# An antibody Fv against a LuxR-type helix-turn-helix protein

The target is an HTH luxR-type domain-containing protein from Dyadobacter.

Target sequence (residues cited without a prefix): MSENSLLTFLDNNNSWQDLAQLLRLTKREWEVVVLLSRGLGTSDIATIICVEPKSVDNYRCKIAGKLKLKGRNKLFFYCLYNRDMLEQIYRQLLSI

Starting Fv (heavy chain H: and light chain L:, each numbered sequentially): VH: EVQLLESGGGLVQPGGSLRLSCAASGITSDNLTFMYWVRQAPGKGLEWIGSILDSPGDFTYYADSAKGRFTISRDNSKNTLYLQMNSLRAEDTAVYYCARLQLGSTGSEYLWGQGTLVTVSS VL: DIQMTQSPSSLSASVGDRVTITCQASESDDWGSLAWYQQKPGKAPKLLIYRASTLQSGVPSRFSGSGSGTDFTLTISSLQPEDFATYYCQQFNIQSDGAYTFGGGTKVEIK

Predicted structure:
């Protein structure tokens, strides 16, 4: 459990621009992001969301492009590092 | 109780400018909030004008009909949303609503103001 | 901008009738963020349904929503006299720069 609210985290870490880019992700891309943040790799994600591993690789490339993260491993570490923020945003987006 | 209070409507000549205000209260610190302007011309449907993510960075979004003439902004110190309208035309005559979409882990909240009338006429 | 096509533009029905209103979006709604509103003359719109099918608190159960992707439906299972109003669908598409687009409206008249 985070001791800080999402908005406080965004302020303290100067992450509002990240939020603007994250809001452009599709729902499917968000599912991949959340699962990456939990440490899952492509084959595990593909099983969970019921697609082929190649589809997950395509999602990861699109996400990395939208977030301007060079290389596939950079996205994975970004998601791990920012897990609490990403999960909080995703849960609020589901309330739409 | 959360309320949205629009003000600043009135009669203005074509080519003129007008600034609408929307006072918002009760905004929670934990939830992503979008505010937006919607207008309704007499006898017509609802038309979205633009949105703003409630944030320090003023991330704004506009309908094609508003781009270049209308600006959405906010005053952090007064918790107030603004709509600056320039180069007004007769077709901008409408009731202007302020609205809020606040996200939340258990559900979203939709809130509307009562509207303010803008009349663009010679 | 996203286009929302709503039909019919108007209808007349008797008390007790089942009324169906449709809405089609030009782009798919990934988050299920489609809402339905009721508006009576001189009033701000009132939210009936959000996330395509979730009934807003305090709204009678005769209202229901269904659909996904680009095709959505509002149903009034047994029309009541107080249901005379204009109904709008609305999509909030966060991926399309936060577009908050409305359908053209459906005026429901009670015979």
């Amino acid at each position: 459990m985070s001791e800080n609210s999402l908005l406080t985290f965004l302020d303290n870490n100067n992450s509002w621009q990240d939020l603007a880019q994250l809001l452009r992700l599709t729902k499917r891309e968000w599912e991949v992001v959340v699962l990456l943040s939990r440490g899952l790799g492509t084959s595990d994600i593909a099983t969970i969301i019921c697609v082929e591993p190649k589809s997950v690789d395509n999602y990861r490339c699109k996400i990395a492009g939208k977030l301007k993260l060079k290389g596939r491993n950079k996205l994975f570490f970004y998601c791990l590092y920012n897990r609490d923020m990403l999960e909080q945003i995703y849960r609020q987006l589901l309330s739409i | 109780e959360v309320q949205l209070l629009e003000s600043g409507g009135g009669l203005v000549q074509p080519g003129g400018s007008l600034r609408l205000s929307c006072a918002a209260s009760g905004i929670t610190s934990d939830n992503l909030t979008f505010m937006y302007w919607v207008r309704q011309a007499p006898g017509k449907g609802l038309e979205w004008i633009g949105s703003i993510l409630d944030s320090p960075g003023d991330f704004t979004y506009y309908a094609d009909s508003a781009k270049g003439r209308f600006t959405i902004s906010r005053d952090n110190s007064k918790n107030t949303l603004y709509l600056q309208m320039n180069s007004l035309r007769a077709e901008d005559t409408a009731v202007y609503y302020c609205a809020r979409l606040q996200l939340g882990s258990t559900g979203s909240e939709y809130l509307w103001g009562q509207g303010t009338l803008v009349t663009v006429s010679s | 901008d996203i286009q929302m096509t709503q039909s019919p533009s108007s209808l007349s029905a008797s008390v007790g009738d089942r009324v169906t209103i449709t809405c089609q979006a030009s782009e798919s709604d990934d988050w299920g963020s489609l809402a339905w509103y009721q508006q009576k003359p001189g009033k701000a719109p009132k939210l009936l349904i959000y996330r395509a099918s979730t009934l807003q608190s305090g709204v009678p159960s005769r209202f229901s929503g269904s659909g996904s992707g680009t095709d959505f439906t509002l149903t009034i299972s047994s029309l009541q006299p107080e249901d005379f109003a204009t109904y709008y669908c609305q999509q909030f598409n966060i991926q399309s720069d936060g577009a908050y687009t409305f359908g053209g409206g459906t005026k429901v008249e009670i015979k």

All structures and binding outcomes here are computational estimates, and none has been measured.

## Trial 1: H:S29F

H:Ser29, in CDR-H1, only grazes the target's Leu7. With phenylalanine in its place, predicted affinity decreases sharply. The variant has no reliable pose, so the idea that the ring is too bulky here remains conjecture. The starting design stays the parent.

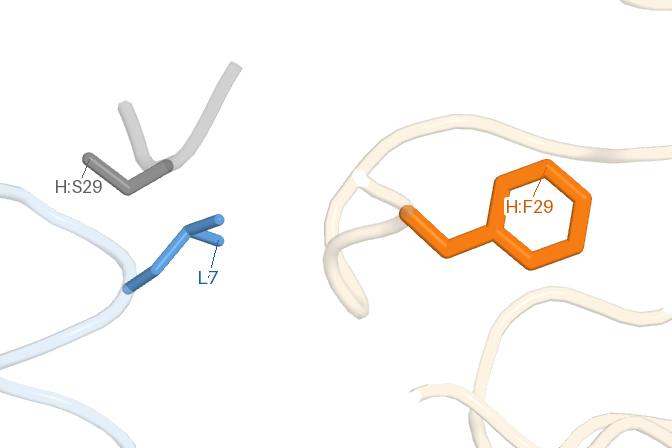
H:S29F near Leu7, with the variant overlaid on the parent's pose (old side chain gray, new one orange, target residues blue). These views use one predicted model apiece and draw its polar contacts as dashes; the text counts only contacts that most of the models share.

## Trial 2: H:N31G + L:D30S

H:Asn31 brushes Leu7 and Gln92, while L:Asp30 in CDR-L1 rests against Lys27. The modelled interaction gets stronger, and the variant becomes the parent.

H:Gly31 keeps the same faint contacts. L:Ser30 packs against Thr26 and hydrogen-bonds to the backbone of Lys27, although H:Asp30 loses Ser5 and L:Gln95 loses Leu25. A small hydroxyl may suit this exposed backbone, but glycine's flexibility could also contribute.

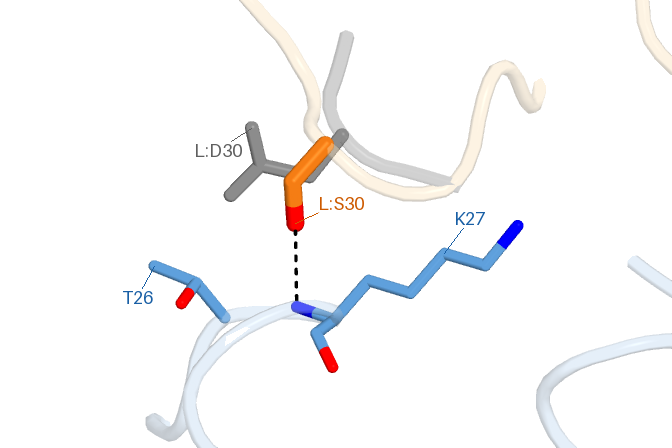
L:D30S beside Thr26 and Lys27.

## Trial 3: H:L103V + H:G104S + H:G107Q

In CDR-H3, H:Leu103 packs against Gln92 and Ile96, H:Gly104 skims Gln92, and H:Gly107 skims Ser95. The three mutations are predicted to weaken binding and are dropped.

H:Val103 retains both partners, and H:Gln107 remains marginal. The backbones of H:Ser104 and H:Ser105 gain hydrogen bonds to Ser95, while H:Ser108 stops packing on it. The new bonds may not repay a shorter hydrophobic side chain and the loss of flexible glycines.

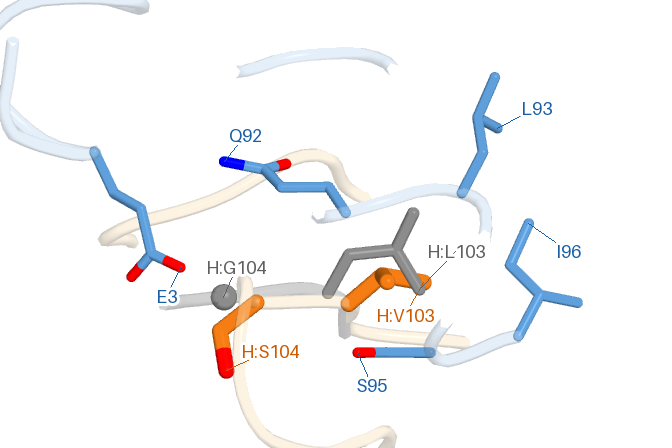
H:L103V and H:G104S with Glu3, Gln92, Leu93, Ser95 and Ile96.

## Trial 4: H:L103A + H:Y110V + L:S33L

These positions surround Ile96. H:Leu103 lies against it and Gln92, H:Tyr110 touches it lightly, and L:Ser33 packs on it. The modelled interface deteriorates badly, so the parent stands.

H:Ala103 reaches only Ile96, H:Val110 has no stable contact, and L:Leu33 still meets Ile96. H:Ser108 and L:Arg51 stop packing on Ser95, while H:Leu32 gains packing on Gln92 and Leu93. Shrinking side chains on one side of Ile96 and enlarging one on another probably spoils the fit around the target's tail.

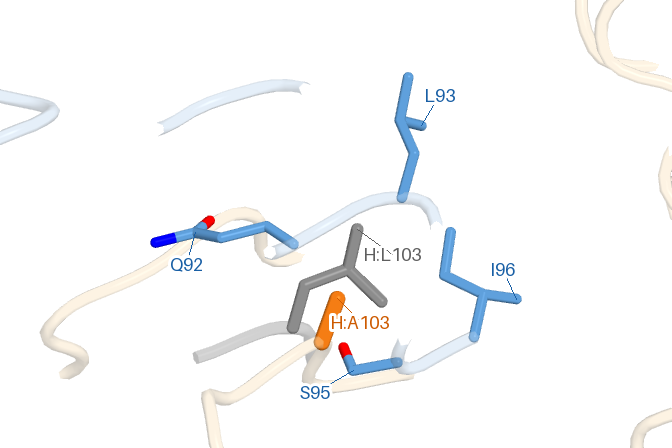
H:L103A with Gln92, Leu93, Ser95 and Ile96.

## Trial 5: H:S55G

H:Ser55 in CDR-H2 leans on Trp16. Removing its side chain leaves predicted affinity essentially unchanged, and the parent is kept. Glycine barely reaches the indole, so the serine's packing seems to contribute little.

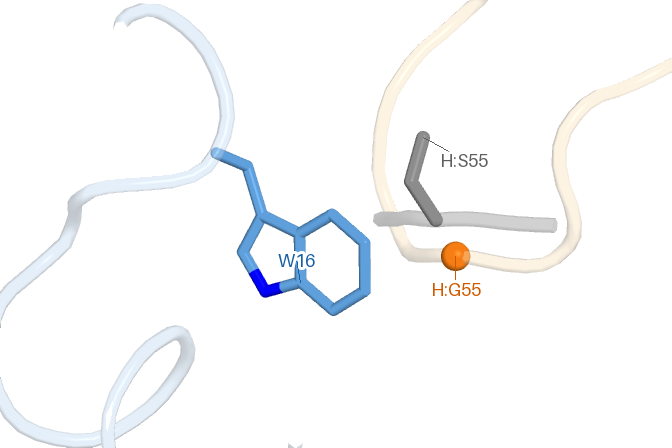
H:S55G next to Trp16.

## Trial 6: H:P56R + L:R51N

H:Pro56 sits against Trp16, and L:Arg51 in CDR-L2 against Ser95 and Ile96. The modelled interaction gets much weaker, and the pair is discarded.

No dependable pose emerges. Proline offers the indole a compact nonpolar ring and restrains its own loop, which arginine cannot reproduce, but this trial alone cannot separate the two mutations.

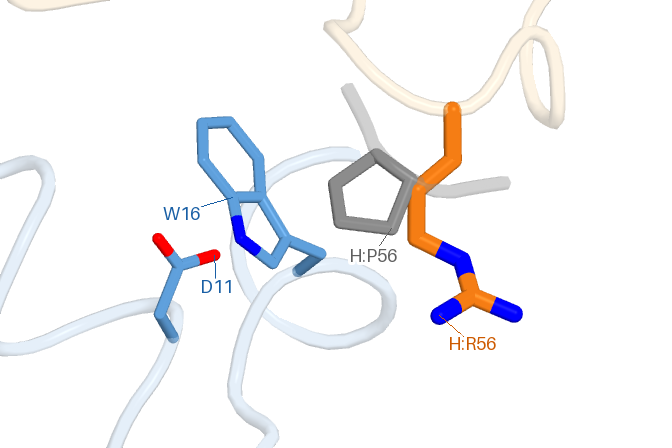
H:P56R near Asp11 and Trp16, with the variant superposed on the parent's pose.

## Trial 7: L:G98L

L:Gly98 in CDR-L3 has no persistent contact with the target. With leucine here, predicted affinity increases, and the mutation is carried forward.

The leucine makes no lasting contact either, and L:Gln95 loses its packing on Thr26. The contacts do not explain the gain, which may come from an effect on loop shape.

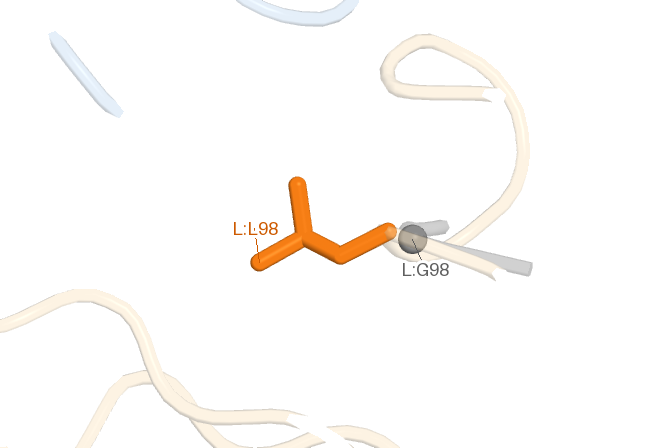
L:G98L, with no target residue close enough to be drawn.

## Trial 8: H:L53F + H:L103Y

H:Leu53 in CDR-H2 packs against Leu19, and H:Leu103 against Gln92 and Ile96. Exchanging both for aromatics is predicted to weaken binding greatly, and neither is retained.

H:Phe53 keeps Leu19 and adds Ile89 and Gln92, while H:Tyr103 moves to Arg91 and Ser95. H:Leu32 shifts onto Trp16, Gln88 and Ile89, giving up Leu6, Leu19 and its backbone hydrogen bond to Gln92. The larger rings appear to push the binder into a less favorable position.

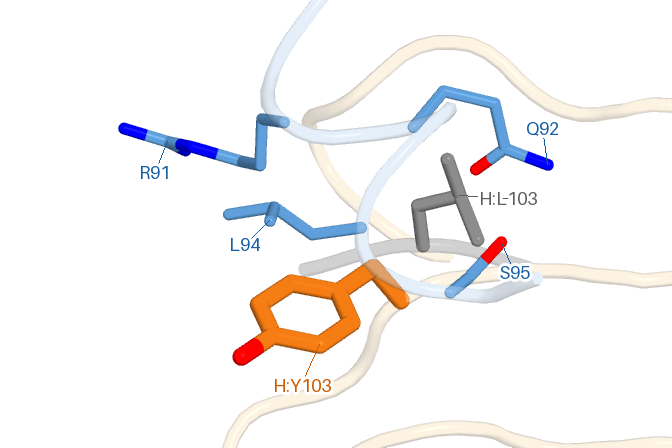
H:L103Y with Arg91, Gln92, Leu94 and Ser95, with the parent overlaid on the variant's pose.

## Trial 9: H:D54I + L:S30D + L:S96D

H:Asp54 grazes Trp16, L:Ser30 contacts Thr26 and the Lys27 backbone, and L:Ser96 has no steady partner. The modelled interface holds about level, and the parent is unchanged.

H:Ile54 stays peripheral and L:Asp96 remains unengaged. L:Asp30 returns to packing on Lys27, and H:Leu101 picks up Ile96. The serine's hydrogen bond thus looks dispensable, unless the other changes mask its loss.

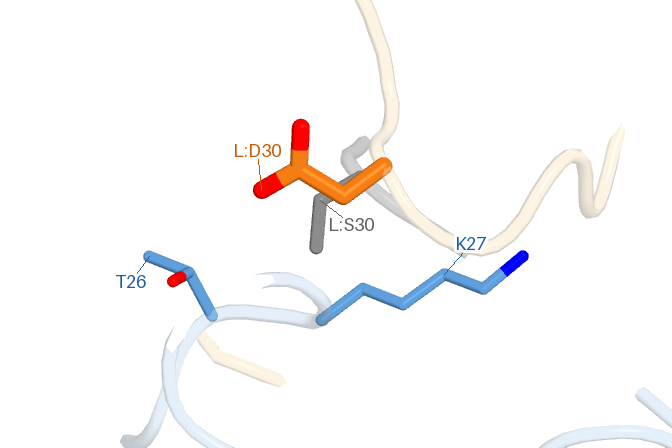
L:S30D beside Thr26 and Lys27.

## Trial 10: L:R51N

In the current parent, L:Arg51 packs against Ile96. Asparagine, now tried alone, makes little difference to predicted affinity and is not adopted.

The shorter side chain scarcely reaches Ile96, so this contact seems expendable. That points to H:P56R as the likelier cause of the loss in trial 6, although that parent lacked L:G98L.

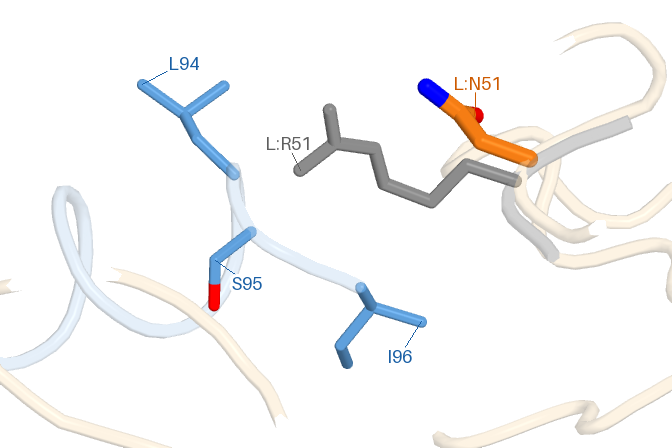
L:R51N near Leu94, Ser95 and Ile96.

## Trial 11: H:S105I + L:I94L + L:Q95S

H:Ser105 has no stable contact. In CDR-L3, L:Ile94 packs against Leu23, while L:Gln95 lies on Arg24 and forms a backbone hydrogen bond with it. The modelled interaction gets weaker, and all three mutations are set aside.

H:Ile105 just reaches Gln92, L:Leu94 adds Leu93 and Ile96, and H:Leu53 gains Leu23. L:Ser95, however, only skims the stretch from Leu23 to Thr26. Losing glutamine's reach plausibly outweighs the added hydrophobic contact, though no mutation is isolated.

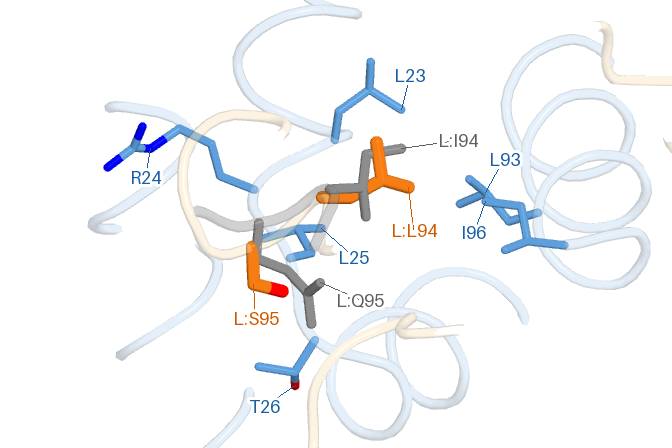
L:I94L and L:Q95S with Leu23, Arg24, Leu25, Thr26, Leu93 and Ile96.

## Trial 12: H:D30Y + H:S55L

H:Asp30 makes a backbone hydrogen bond with Gln92, and H:Ser55 rests on Trp16. Predicted affinity decreases with the two larger residues, leaving the parent in place.

H:Tyr30 loses the bond and merely brushes Glu3, Asn4, Leu7 and Gln92. H:Leu55 packs on Leu19 instead of Trp16. H:Leu53 gains Leu23 and the H:Gly104 backbone bonds to Ser95, but the added bulk may unsettle the neighboring CDR-H1 and CDR-H2 loops.

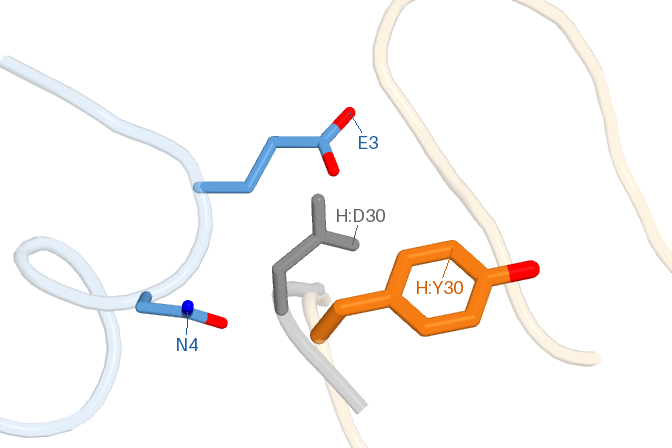
H:D30Y near Glu3 and Asn4.

## Trial 13: H:F34R

H:Phe34 in CDR-H1 packs against Leu23. With arginine there, the modelled interface deteriorates severely, and the phenylalanine stays.

The variant cannot be placed with confidence. A likely reason is that a charged guanidinium group would have to shed water to sit among nonpolar side chains, with no acidic partner to compensate.

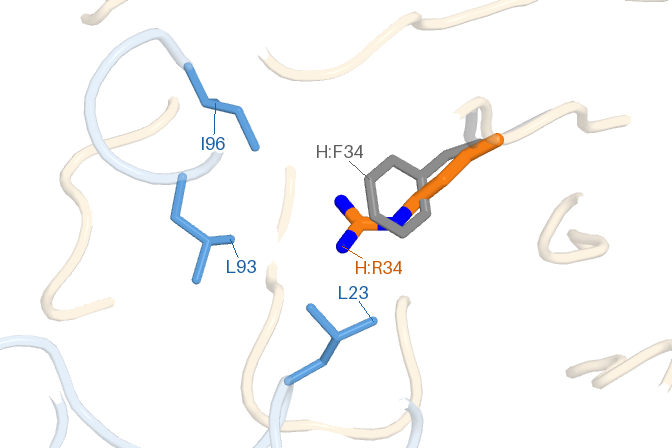
H:F34R with Leu23, Leu93 and Ile96.

## Trial 14: H:D54L + H:S108P + L:S96R

H:Asp54 lightly touches Trp16, H:Ser108 packs on Ser95 and hydrogen-bonds to its backbone, and L:Ser96 has no regular partner. The combination is predicted to strengthen binding and becomes the parent.

H:Pro108 keeps the packing without the bond. H:Leu54 remains marginal, and L:Arg96 makes no steady contact. Elsewhere, H:Leu32 gains Trp16, L:Gln95 regains Leu25, and L:Ser33 hydrogen-bonds to the Ile96 backbone. Proline may stiffen CDR-H3 in a useful shape, but the gain cannot be assigned to one mutation.

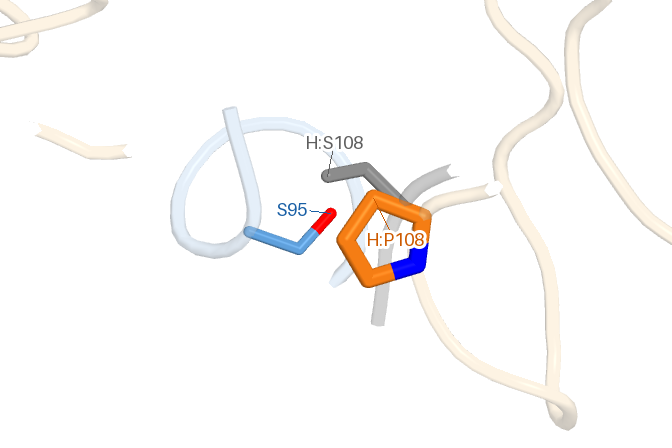
H:S108P against Ser95.

## Trial 15: H:D30N + H:S105T

H:Asp30 now only brushes Leu7 and Gln92, and H:Ser105 has no lasting contact. The modelled interaction stays about as strong, so the parent is retained.

H:Asn30 packs against Ser5, H:Thr105 stays unengaged, and H:Leu32 loses Trp16. These conservative changes seem only to trade minor contacts.

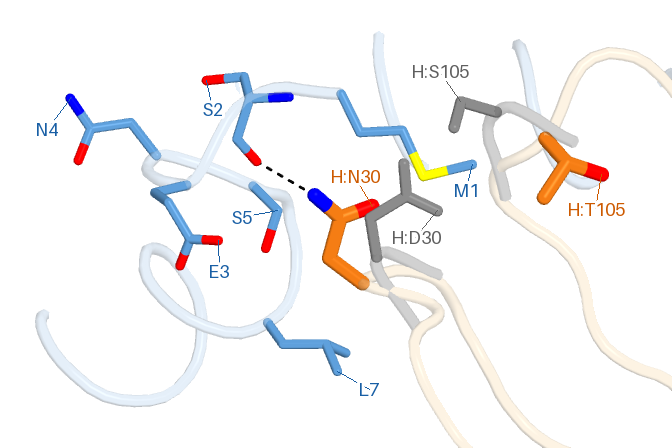
H:D30N and H:S105T, with the target's Met1 through Ser5 and Leu7.

## The final design

The best design comes from trial 14 and carries H:N31G + H:D54L + H:S108P + L:D30S + L:S96R + L:G98L. Its interface is modelled with confidence, and its predicted affinity is far higher than at the start.

Final sequence: VH: EVQLLESGGGLVQPGGSLRLSCAASGITSDGLTFMYWVRQAPGKGLEWIGSILLSPGDFTYYADSAKGRFTISRDNSKNTLYLQMNSLRAEDTAVYYCARLQLGSTGPEYLWGQGTLVTVSS VL: DIQMTQSPSSLSASVGDRVTITCQASESDSWGSLAWYQQKPGKAPKLLIYRASTLQSGVPSRFSGSGSGTDFTLTISSLQPEDFATYYCQQFNIQRDLAYTFGGGTKVEIK

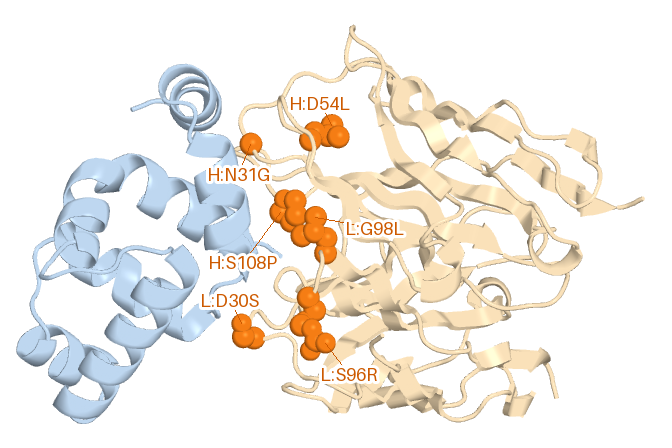
The final complex, with the target pale blue, the binder pale orange and side chains that differ from the start as orange spheres.

## What the target wants from a binder

The predictions favor well-fitted nonpolar side chains on the target's helices. H:Leu32 covers Leu6, Trp16 and Leu19, and its backbone bonds to Gln92. H:Leu53 meets Leu19, H:Pro56 and H:Phe59 meet Trp16, and H:Phe34 and L:Ile94 meet Leu23. The terminal Ile96 is surrounded by H:Leu103, L:Phe92, L:Ser33 and L:Trp31, whose broad ring also spans Lys27, Trp30, Tyr90, Leu93 and Leu94. Several of these residues are never varied, so their importance is inferred from contacts.

Polar groups fit at the rim, with a long glutamine at L:95 along Arg24 to Thr26 and an acid at L:97 forming a salt bridge with Arg24. The retained mutations are mostly peripheral and leave the hydrophobic core intact. L:51 accepts asparagine and H:55 accepts glycine with little predicted change.

The predictions disfavor arginine at H:34 and probably at H:56, and phenylalanine at H:29. Combinations that resize H:Leu103, shorten L:Gln95 or add bulk at H:30 and H:55 also fare worse. Extra contacts alone are a poor guide, since several variants gain them while predicted affinity decreases.